# Shaping a minibinder against a DUF3347 domain-containing protein

The binder covers a surface made mostly of loops, where methionines and tyrosines lie beside a few charged residues and a short stretch of helix. This surface belongs to a DUF3347 domain-containing protein from Chitinophagaceae, and the binder is a helical miniprotein of 71 residues. Nothing here is measured experimentally: structures and binding effects alike are computational predictions.

Target sequence, possibly one domain of the protein: MQTIRQFFAVTTMALAVPFLAFSQDKTPVNNLLQQYYGIKNALVAGDPAAAAKAATAFTGALQNINTGSLAASEQAALKPVREKLLENSKAIASGKDLAKQRAAFQVLSDNLIPVVKASKVDAPAYIAYCPMKKASWLSAEQAIKNPYYGSAMLTCGSVKETIQ

Starting binder: QSPEEEEKLIKEFMKRLGKDTFEKVVYGKASKEEIEKQYEKIKNDEFIRNFLKERGLYDNMVKFFEEKLAQ

Predicted structure:
């Protein structure tokens, strides 16, 4: 009787912690991508202060990456672009000028895309492109919210590729 | 519309709009007079209006300019 009860209690304990269901490796690149989305959303809103704050978080996440702990494909993709990612995220973080922040965000996006493509993403990431701006970005959503034009042309763009 | 036709329409739109002037407005770098001139161009050019309306962008752009001019 007690052996059966202990067996059921152990089984129940193994299933009772739903937050451990997301102990799936939140890899450093997936964390970096989440910080990137914070920058994108601030630029969609045309909010330089929010963009700078989100870019500070991105910069910190990038600096905390131990490259040796990454998968080989991620190491190979990050190494050639890490400095450009750092420079452009710092430019957004220190900026008060929306135009300069959006210019840096284009470079950030172009350099982040190959890193995300080399990674196992936790959720689909969408590569969007606006032909009027001739610029790309990554989005967590299929819905187009343009970070370069914001409310002036919010839906300018289309999804060109999905990373799954 | 074919992808080639859409590309031609986008090129003509950006030419008529004046991409650099429009972006100057979007980024808060334009004078009030420049904003007014750009807004008049958008409202009075039938190609610009139709291009934006067909893509669901016109009302948002009008609201954007009205908000800029109210500042």
């Amino acid at each position: 009787m007690q052996t059966i009860r202990q067996f059921f209690a152990v089984t129940t304990m193994a299933l009772a912690v739903p937050f451990l269901a997301f102990s799936q490796d939140k890899t450093p690149v997936n964390n970096l991508l989440q910080q990137y989305y914070g920058i994108k959303n601030a630029l969609v809103a045309g909010d330089p202060a929010a963009a700078a704050k989100a870019a500070t978080a991105f910069t910190g996440a990038l600096q905390n990456i131990n490259t040796g702990s990454l998968a080989a494909s991620e190491q190979a993709a990050l190494k050639p672009v890490r400095e450009k990612l750092l420079e452009n995220s710092k430019a957004i973080a220190s900026g008060k000028d929306l135009a300069k922040q959006r210019a840096a965000f284009q470079v950030l996006s172009d350099n982040l895309i190959p890193v995300v493509k080399a990674s196992k993403v936790d959720a689909p990431a969408y590569i969007a492109y606006c032909p009027m701006k001739k610029a790309s970005w990554l989005s967590a959503e299929q819905a187009i919210k343009n970070p370069y034009y914001g409310s002036a042309m919010l839906t300018c763009g289309s999804v060109k590729e999905t990373i799954q | 519309q074919s992808p080639e036709e859409e590309e031609k329409l986008i090129k003509e739109f950006m030419k008529r709009l004046g991409k650099d002037t429009f972006e100057k407005v979007v980024y808060g770098k334009a004078s009030k007079e420049e904003i007014e001139k750009q807004y008049e161009k958008i409202k009075n050019d039938e190609f610009i209006r139709n291009f934006l309306k067909e893509r669901g962008l016109y009302d948002n752009m009008v609201k954007f300019f009205e908000e800029k001019l109210a500042q």

At the start, binder residues I10, F13, M14 and F51 gather around target M132, while binder F22, L57 and M61 meet target M153. Binder E23 and K29 form salt bridges with target K133 and D97, respectively. Each variant is made from the running best, initially the starting binder, and compared with it.

## 1. L57->F

Binder L57, in helix 5, rests against target M153 and T155. What happens when it becomes phenylalanine?

Result: The variant is superior by the score and becomes the running best. F57 keeps both neighbours and also reaches target M132 and C156, so the larger ring probably fills the space between the loops more fully. Elsewhere, binder V26 gains contact with target Y149, and binder Y27 loses a hydrogen bond to the backbone of target Y148.

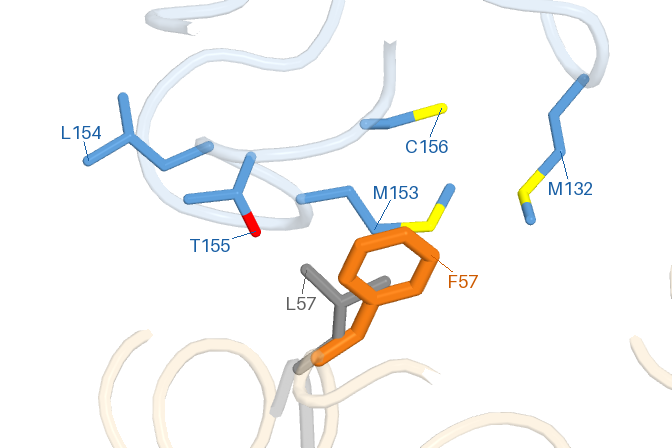
L57->F, with the old side chain in gray, the new one in orange, and target M132, M153, L154, T155 and C156 in blue. Each close-up shows one of several predicted models, with close polar atoms joined by dashes; a bond that most other predictions lack is treated as absent in the text.

## 2. M14->E

In helix 1, binder M14 lies against target M132. How does glutamate fare there?

Result: This is expected to be a far weaker binder, and M14 stays. The variant cannot be placed reliably on the target, so its contacts are unknown. A likely cause is the cost of burying a negative charge beside a nonpolar methionine.

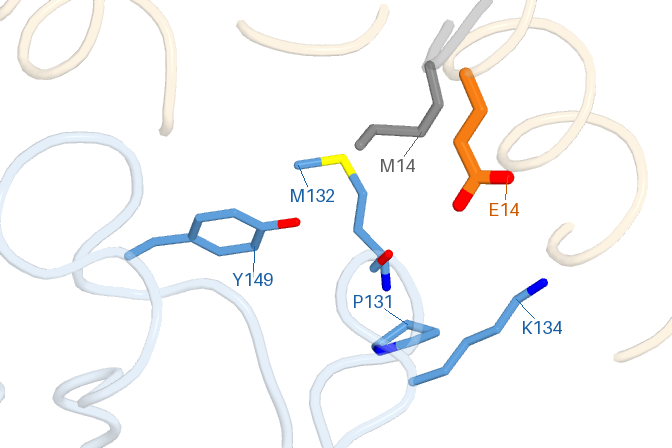
M14->E, shown with target P131, M132, K134 and Y149.

## 3. F57->V

Binder F57 spans target M132, M153, T155 and C156. What does a replacement with valine do?

Result: By the score, the variant is far inferior, so F57 remains. V57 touches only target T155. Valine is hydrophobic too, but it appears too short to reach the methionines, which suggests that size matters at this position.

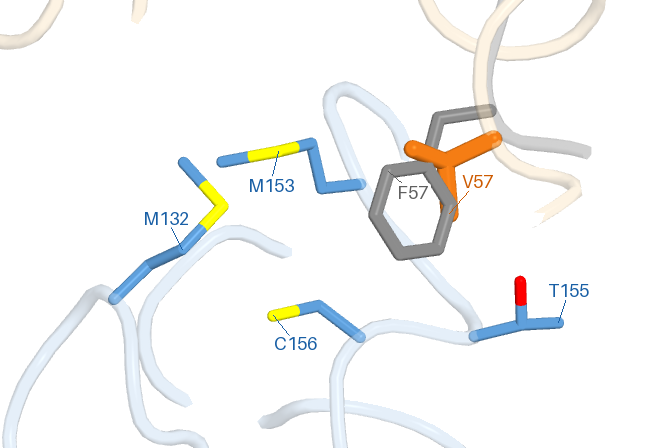
F57->V, shown with target M132, M153, T155 and C156.

## 4. M14->L + F57->V

Binder M14 contacts target M132, as does binder F57, which also meets target M153, T155 and C156. What if leucine at 14 accompanies valine at 57?

Result: The pair is expected to give a weaker binder, and neither replacement is kept. L14 only grazes target M132, and V57 again reaches just T155. The setback is smaller than with valine alone, so leucine may compensate in part, though the contacts do not show how.

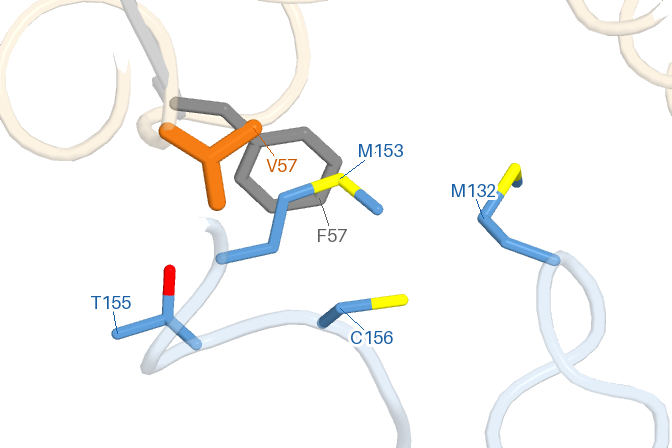
The F57->V replacement of this pair, with target M132, M153, T155 and C156.

## 5. M61->F

Binder M61, in helix 5, sits against target M153. How does phenylalanine compare?

Result: It is far inferior by the score, and the running best keeps M61. F61 still touches target M153, so the contacts alone do not explain the drop. Perhaps a flexible methionine adapts to this space in a way that a rigid ring cannot.

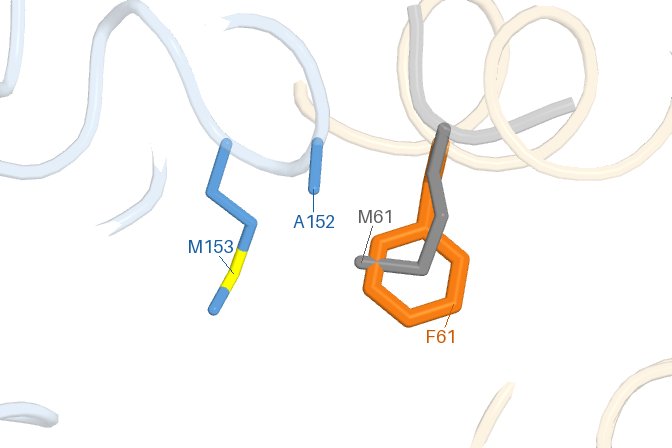
M61->F beside target A152 and M153.

## 6. F64->I

Further along helix 5, binder F64 covers target A152. What is the effect of isoleucine here?

Result: A weaker binder is expected, and F64 is retained. I64 contacts target S151 and A152. Binder V26 moves from target Y149 to A152, and binder Y27 trades a hydrogen bond with target K133 for one with the Y148 backbone. A flat ring may cover this loop better than a branched chain, although the rearrangements could also contribute.

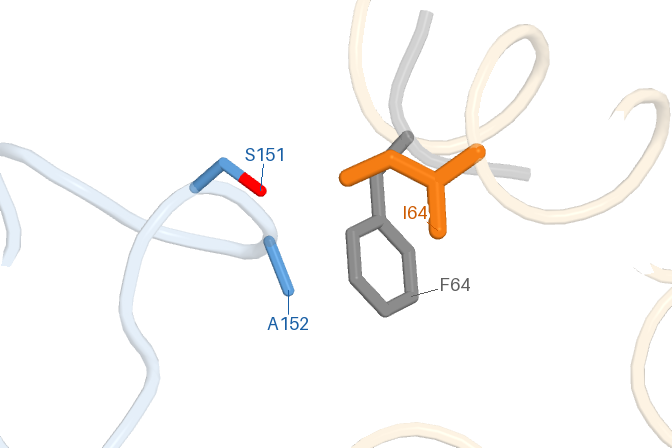
F64->I beside target S151 and A152.

## 7. Y27->K

Binder Y27, in helix 2, lies against target A99 and R102 and hydrogen-bonds to target K133. What follows when lysine takes its place?

Result: The variant is far inferior by the score and is set aside. No dependable bound arrangement emerges. Lysine would bring a positive charge close to target R102 and K133, making repulsion a plausible cause.

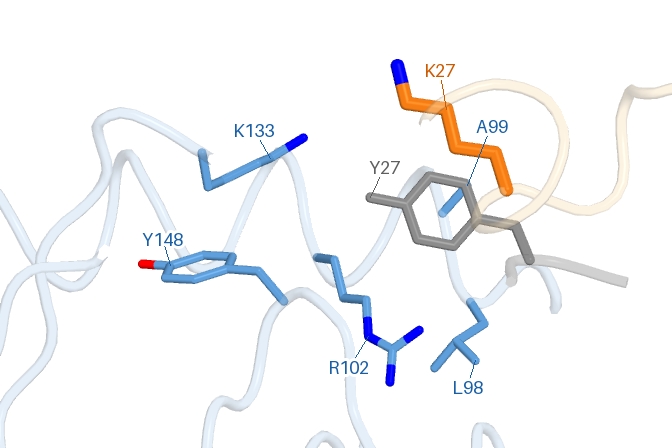
Y27->K, shown with target L98, A99, R102, K133 and Y148.

## 8. M61->R

The partner of binder M61 is target M153. How does the design respond to arginine at 61?

Result: It is expected to be a much weaker binder, so M61 stays. R61 finds no lasting contact with the target. The salt bridge from binder K29 to target D97 disappears, as does the contact of binder F51 with target M132, and binder Y27 switches its hydrogen bond from target K133 to the Y148 backbone. A charge at this nonpolar spot seems to unsettle the wider interface.

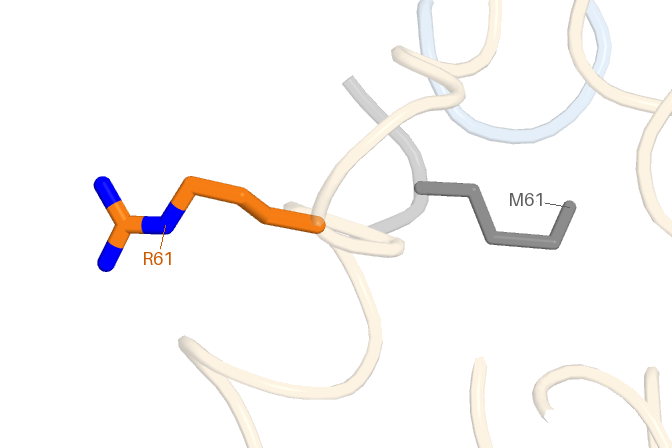
M61->R, with the old binder laid onto the new pose and no target residue close enough to be drawn.

## 9. F22->Y + F64->P

Binder F22, in helix 2, touches target Y149, A152 and M153, and binder F64 also meets A152. What do tyrosine at 22 and proline at 64 do together?

Result: The score marks this variant as far inferior, and both phenylalanines remain. Its position on the target is too uncertain to describe. Proline may disrupt helix 5, and the tyrosine hydroxyl may be awkward to bury, but the two effects cannot be separated.

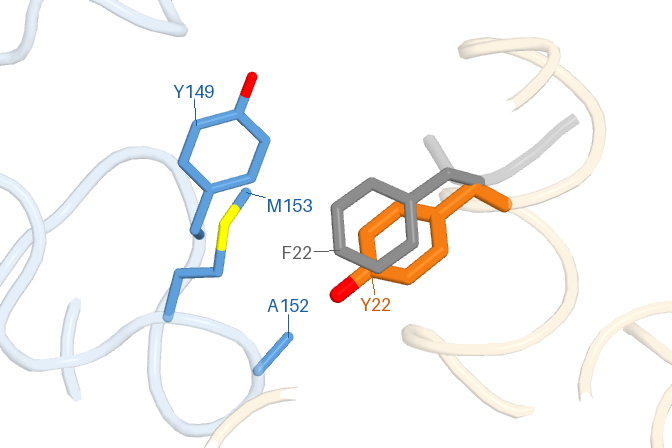
The F22->Y replacement of this pair, with target Y149, A152 and M153.

## 10. E23->F

Binder E23, in helix 2, forms a salt bridge with target K133 and both touches and hydrogen-bonds to target Y149. What happens with phenylalanine instead?

Result: A far weaker binder is expected, and E23 is kept. The binder shifts on the target, leaving F23 against target T155 and C156. Binder F22 and V26 lose target Y149, and binder Y27 loses target R102. The glutamate's polar bonds probably help hold helix 2 in place.

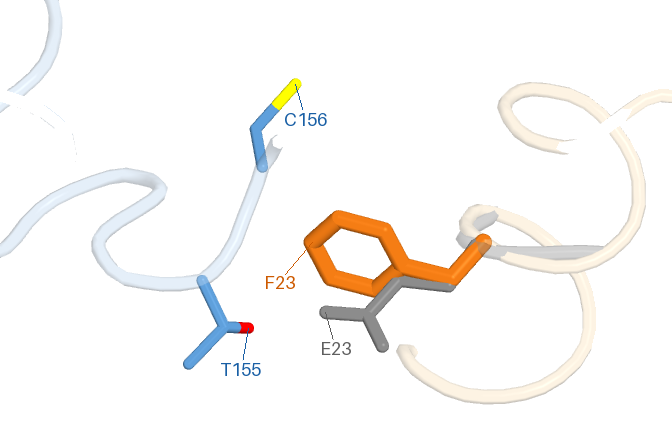
E23->F with target T155 and C156, the old binder laid onto the new pose.

## 11. M14->W + N60->D

Binder M14 leans on target M132, while binder N60, in helix 5, only brushes target S151. How do tryptophan at 14 and aspartate at 60 fare?

Result: This variant is far superior by the score, and both replacements enter the running best. W14 contacts target M132 and Y149 and hydrogen-bonds to the M132 backbone. D60 merely skims target S151, A152 and L154, and binder Y27 loses its hydrogen bond to target K133. Tryptophan's broad ring and NH group offer a plausible explanation, but neither replacement is tested alone, so the gain belongs to the pair.

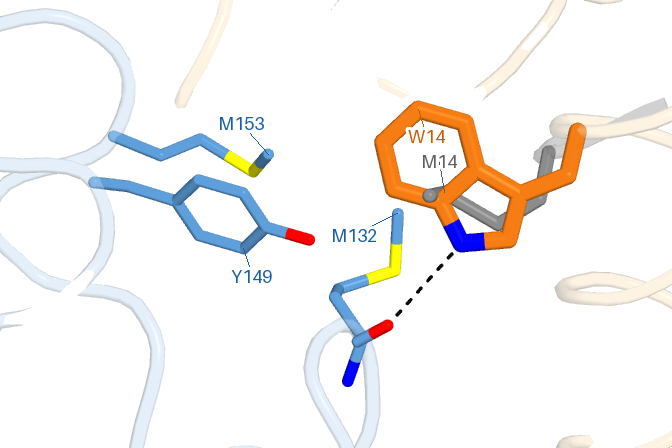
The M14->W replacement of this pair, with target M132, Y149 and M153.

## 12. E7->M + F57->Y

Binder E7, in helix 1, has only a glancing contact with target K134, and binder F57 now rests on target M153 and C156. What comes of methionine at 7 with tyrosine at 57?

Result: The variant is about level by the score, and the running best is unchanged. M7 hardly reaches target P131 and K134, while Y57 keeps the contacts of phenylalanine. Position 7 seems peripheral, and the two rings probably do similar work.

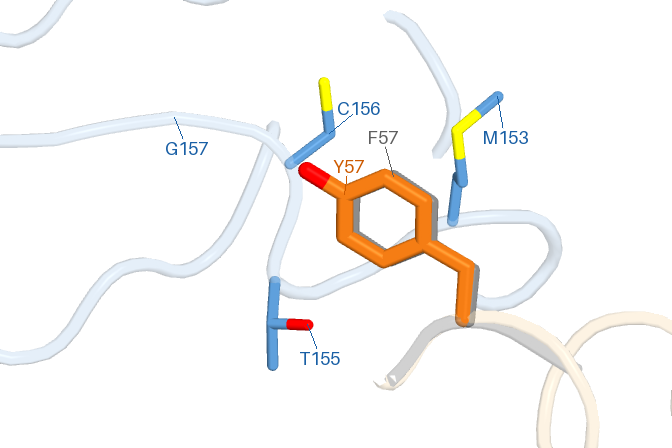
The F57->Y replacement of this pair, with target M153, T155, C156 and G157.

## 13. F57->W

With binder F57 against target M153 and C156, what does tryptophan do in its place?

Result: Predicted binding is about the same, and F57 stays. W57 keeps those neighbours and adds target M132, but binder W14 loses contact with target Y149. The gain and the loss may cancel.

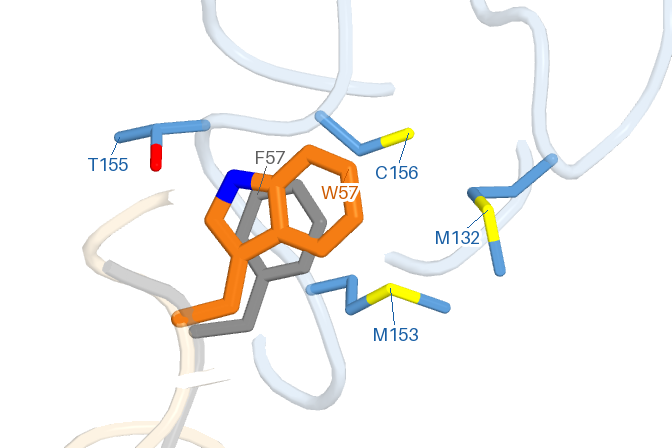
F57->W, shown with target M132, M153, T155 and C156.

## 14. M61->F

Binder M61 still meets target M153. How does phenylalanine fare now that the binder carries W14 and D60?

Result: The variant is inferior by the score and is not carried forward. F61 maintains contact with target M153, while nearby binder F64 loses its contact with target S151. The drop is milder than in variant 5, but both results suggest that the ring fits less well than methionine.

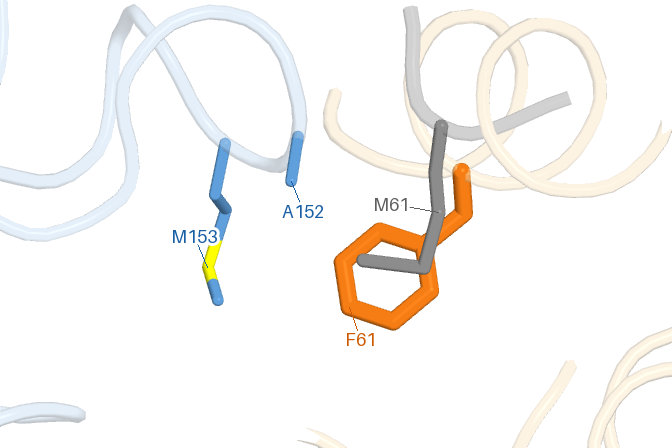
M61->F, shown with target A152 and M153.

## 15. Y27->D

Binder Y27 lies against target A99 and R102, both in a helix. What is the effect of aspartate here?

Result: This is expected to be a stronger binder, and it becomes the running best. D27 still touches target A99 and forms a salt bridge with R102, while binder F57 regains target M132. Charge pairing is the likely reason, which also fits the large drop with lysine at this position.

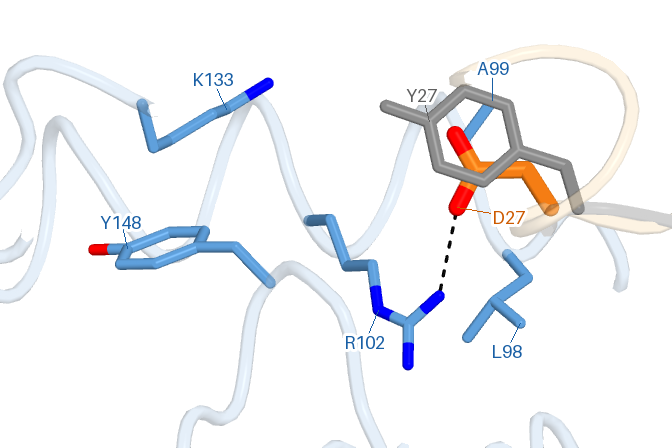
Y27->D, shown with target L98, A99, R102, K133 and Y148.

## 16. F57->H

Binder F57 now touches target M132, M153 and C156. How does histidine compare?

Result: The two are roughly equal by the score, so F57 is retained. H57 contacts target M153, T155 and C156 and hydrogen-bonds to T155, but no longer reaches M132. The polar bond may make up for the lost nonpolar contact.

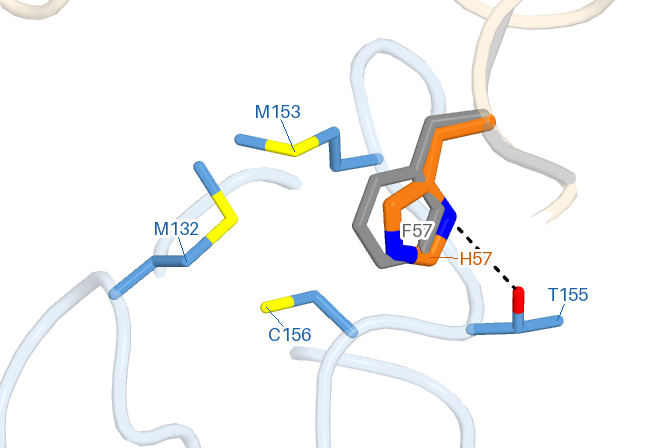
F57->H, shown with target M132, M153, T155 and C156.

## 17. F51->W

Binder F51, in helix 4, sits against target M132. What happens when it becomes tryptophan?

Result: A binder of similar strength is expected, and F51 stays. W51 touches the same methionine, while binder F57 loses its contact with it. The larger ring may simply redistribute the packing around target M132.

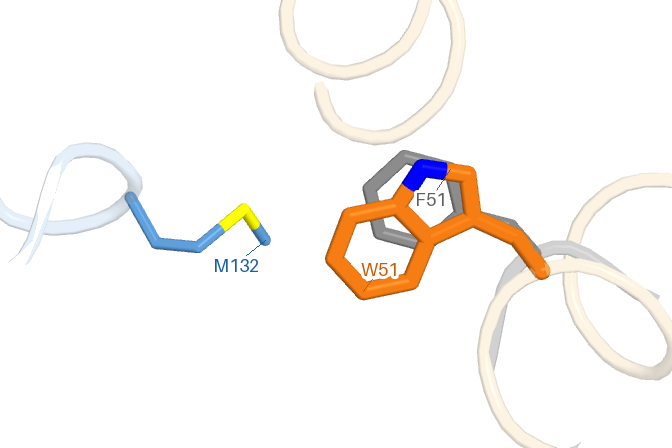
F51->W beside target M132.

## What does this target want from a binder?

The overall best is variant 15, which carries L57->F + M14->W + N60->D + Y27->D. It is far superior to the start by the score, and its interface is predicted with confidence.

Final binder: QSPEEEEKLIKEFWKRLGKDTFEKVVDGKASKEEIEKQYEKIKNDEFIRNFLKERGFYDDMVKFFEEKLAQ

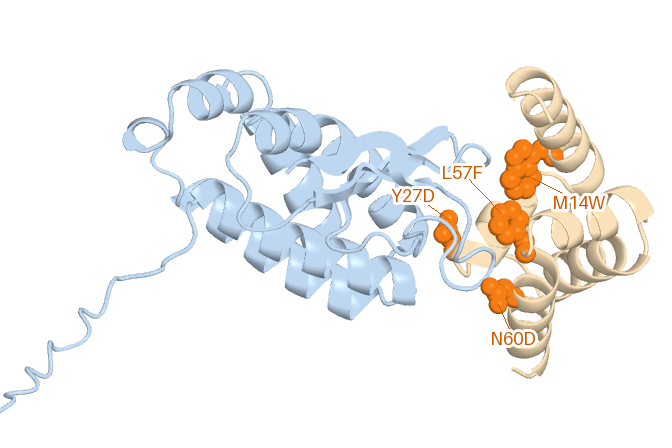
The whole final complex, with the target in pale blue, the binder in pale orange, and the side chains that differ from the start as orange spheres.

The predictions favor a hydrophobic cradle for two target methionines. Binder I10, F13, W14, F51 and F57 surround target M132, and binder W14, F22, F57 and M61 meet target M153. Position 57 does best with a ring: phenylalanine, tryptophan and histidine are comparable, as is tyrosine when tested alongside M7. Position 51 accepts phenylalanine or tryptophan, 61 prefers methionine among the residues tried, and 64 prefers phenylalanine. Tryptophan at 14, which adds a hydrogen bond to the target backbone, is favored in combination with aspartate at 60.

Around this core, the predictions favor complementary charges: binder E23 with target K133, binder D27 with target R102, and binder K29 with target D97. They argue against charged residues facing the methionines from 14 or 61, a short side chain at 57, phenylalanine at 23 or 61, a positive charge at 27, and tyrosine at 22 combined with proline at 64.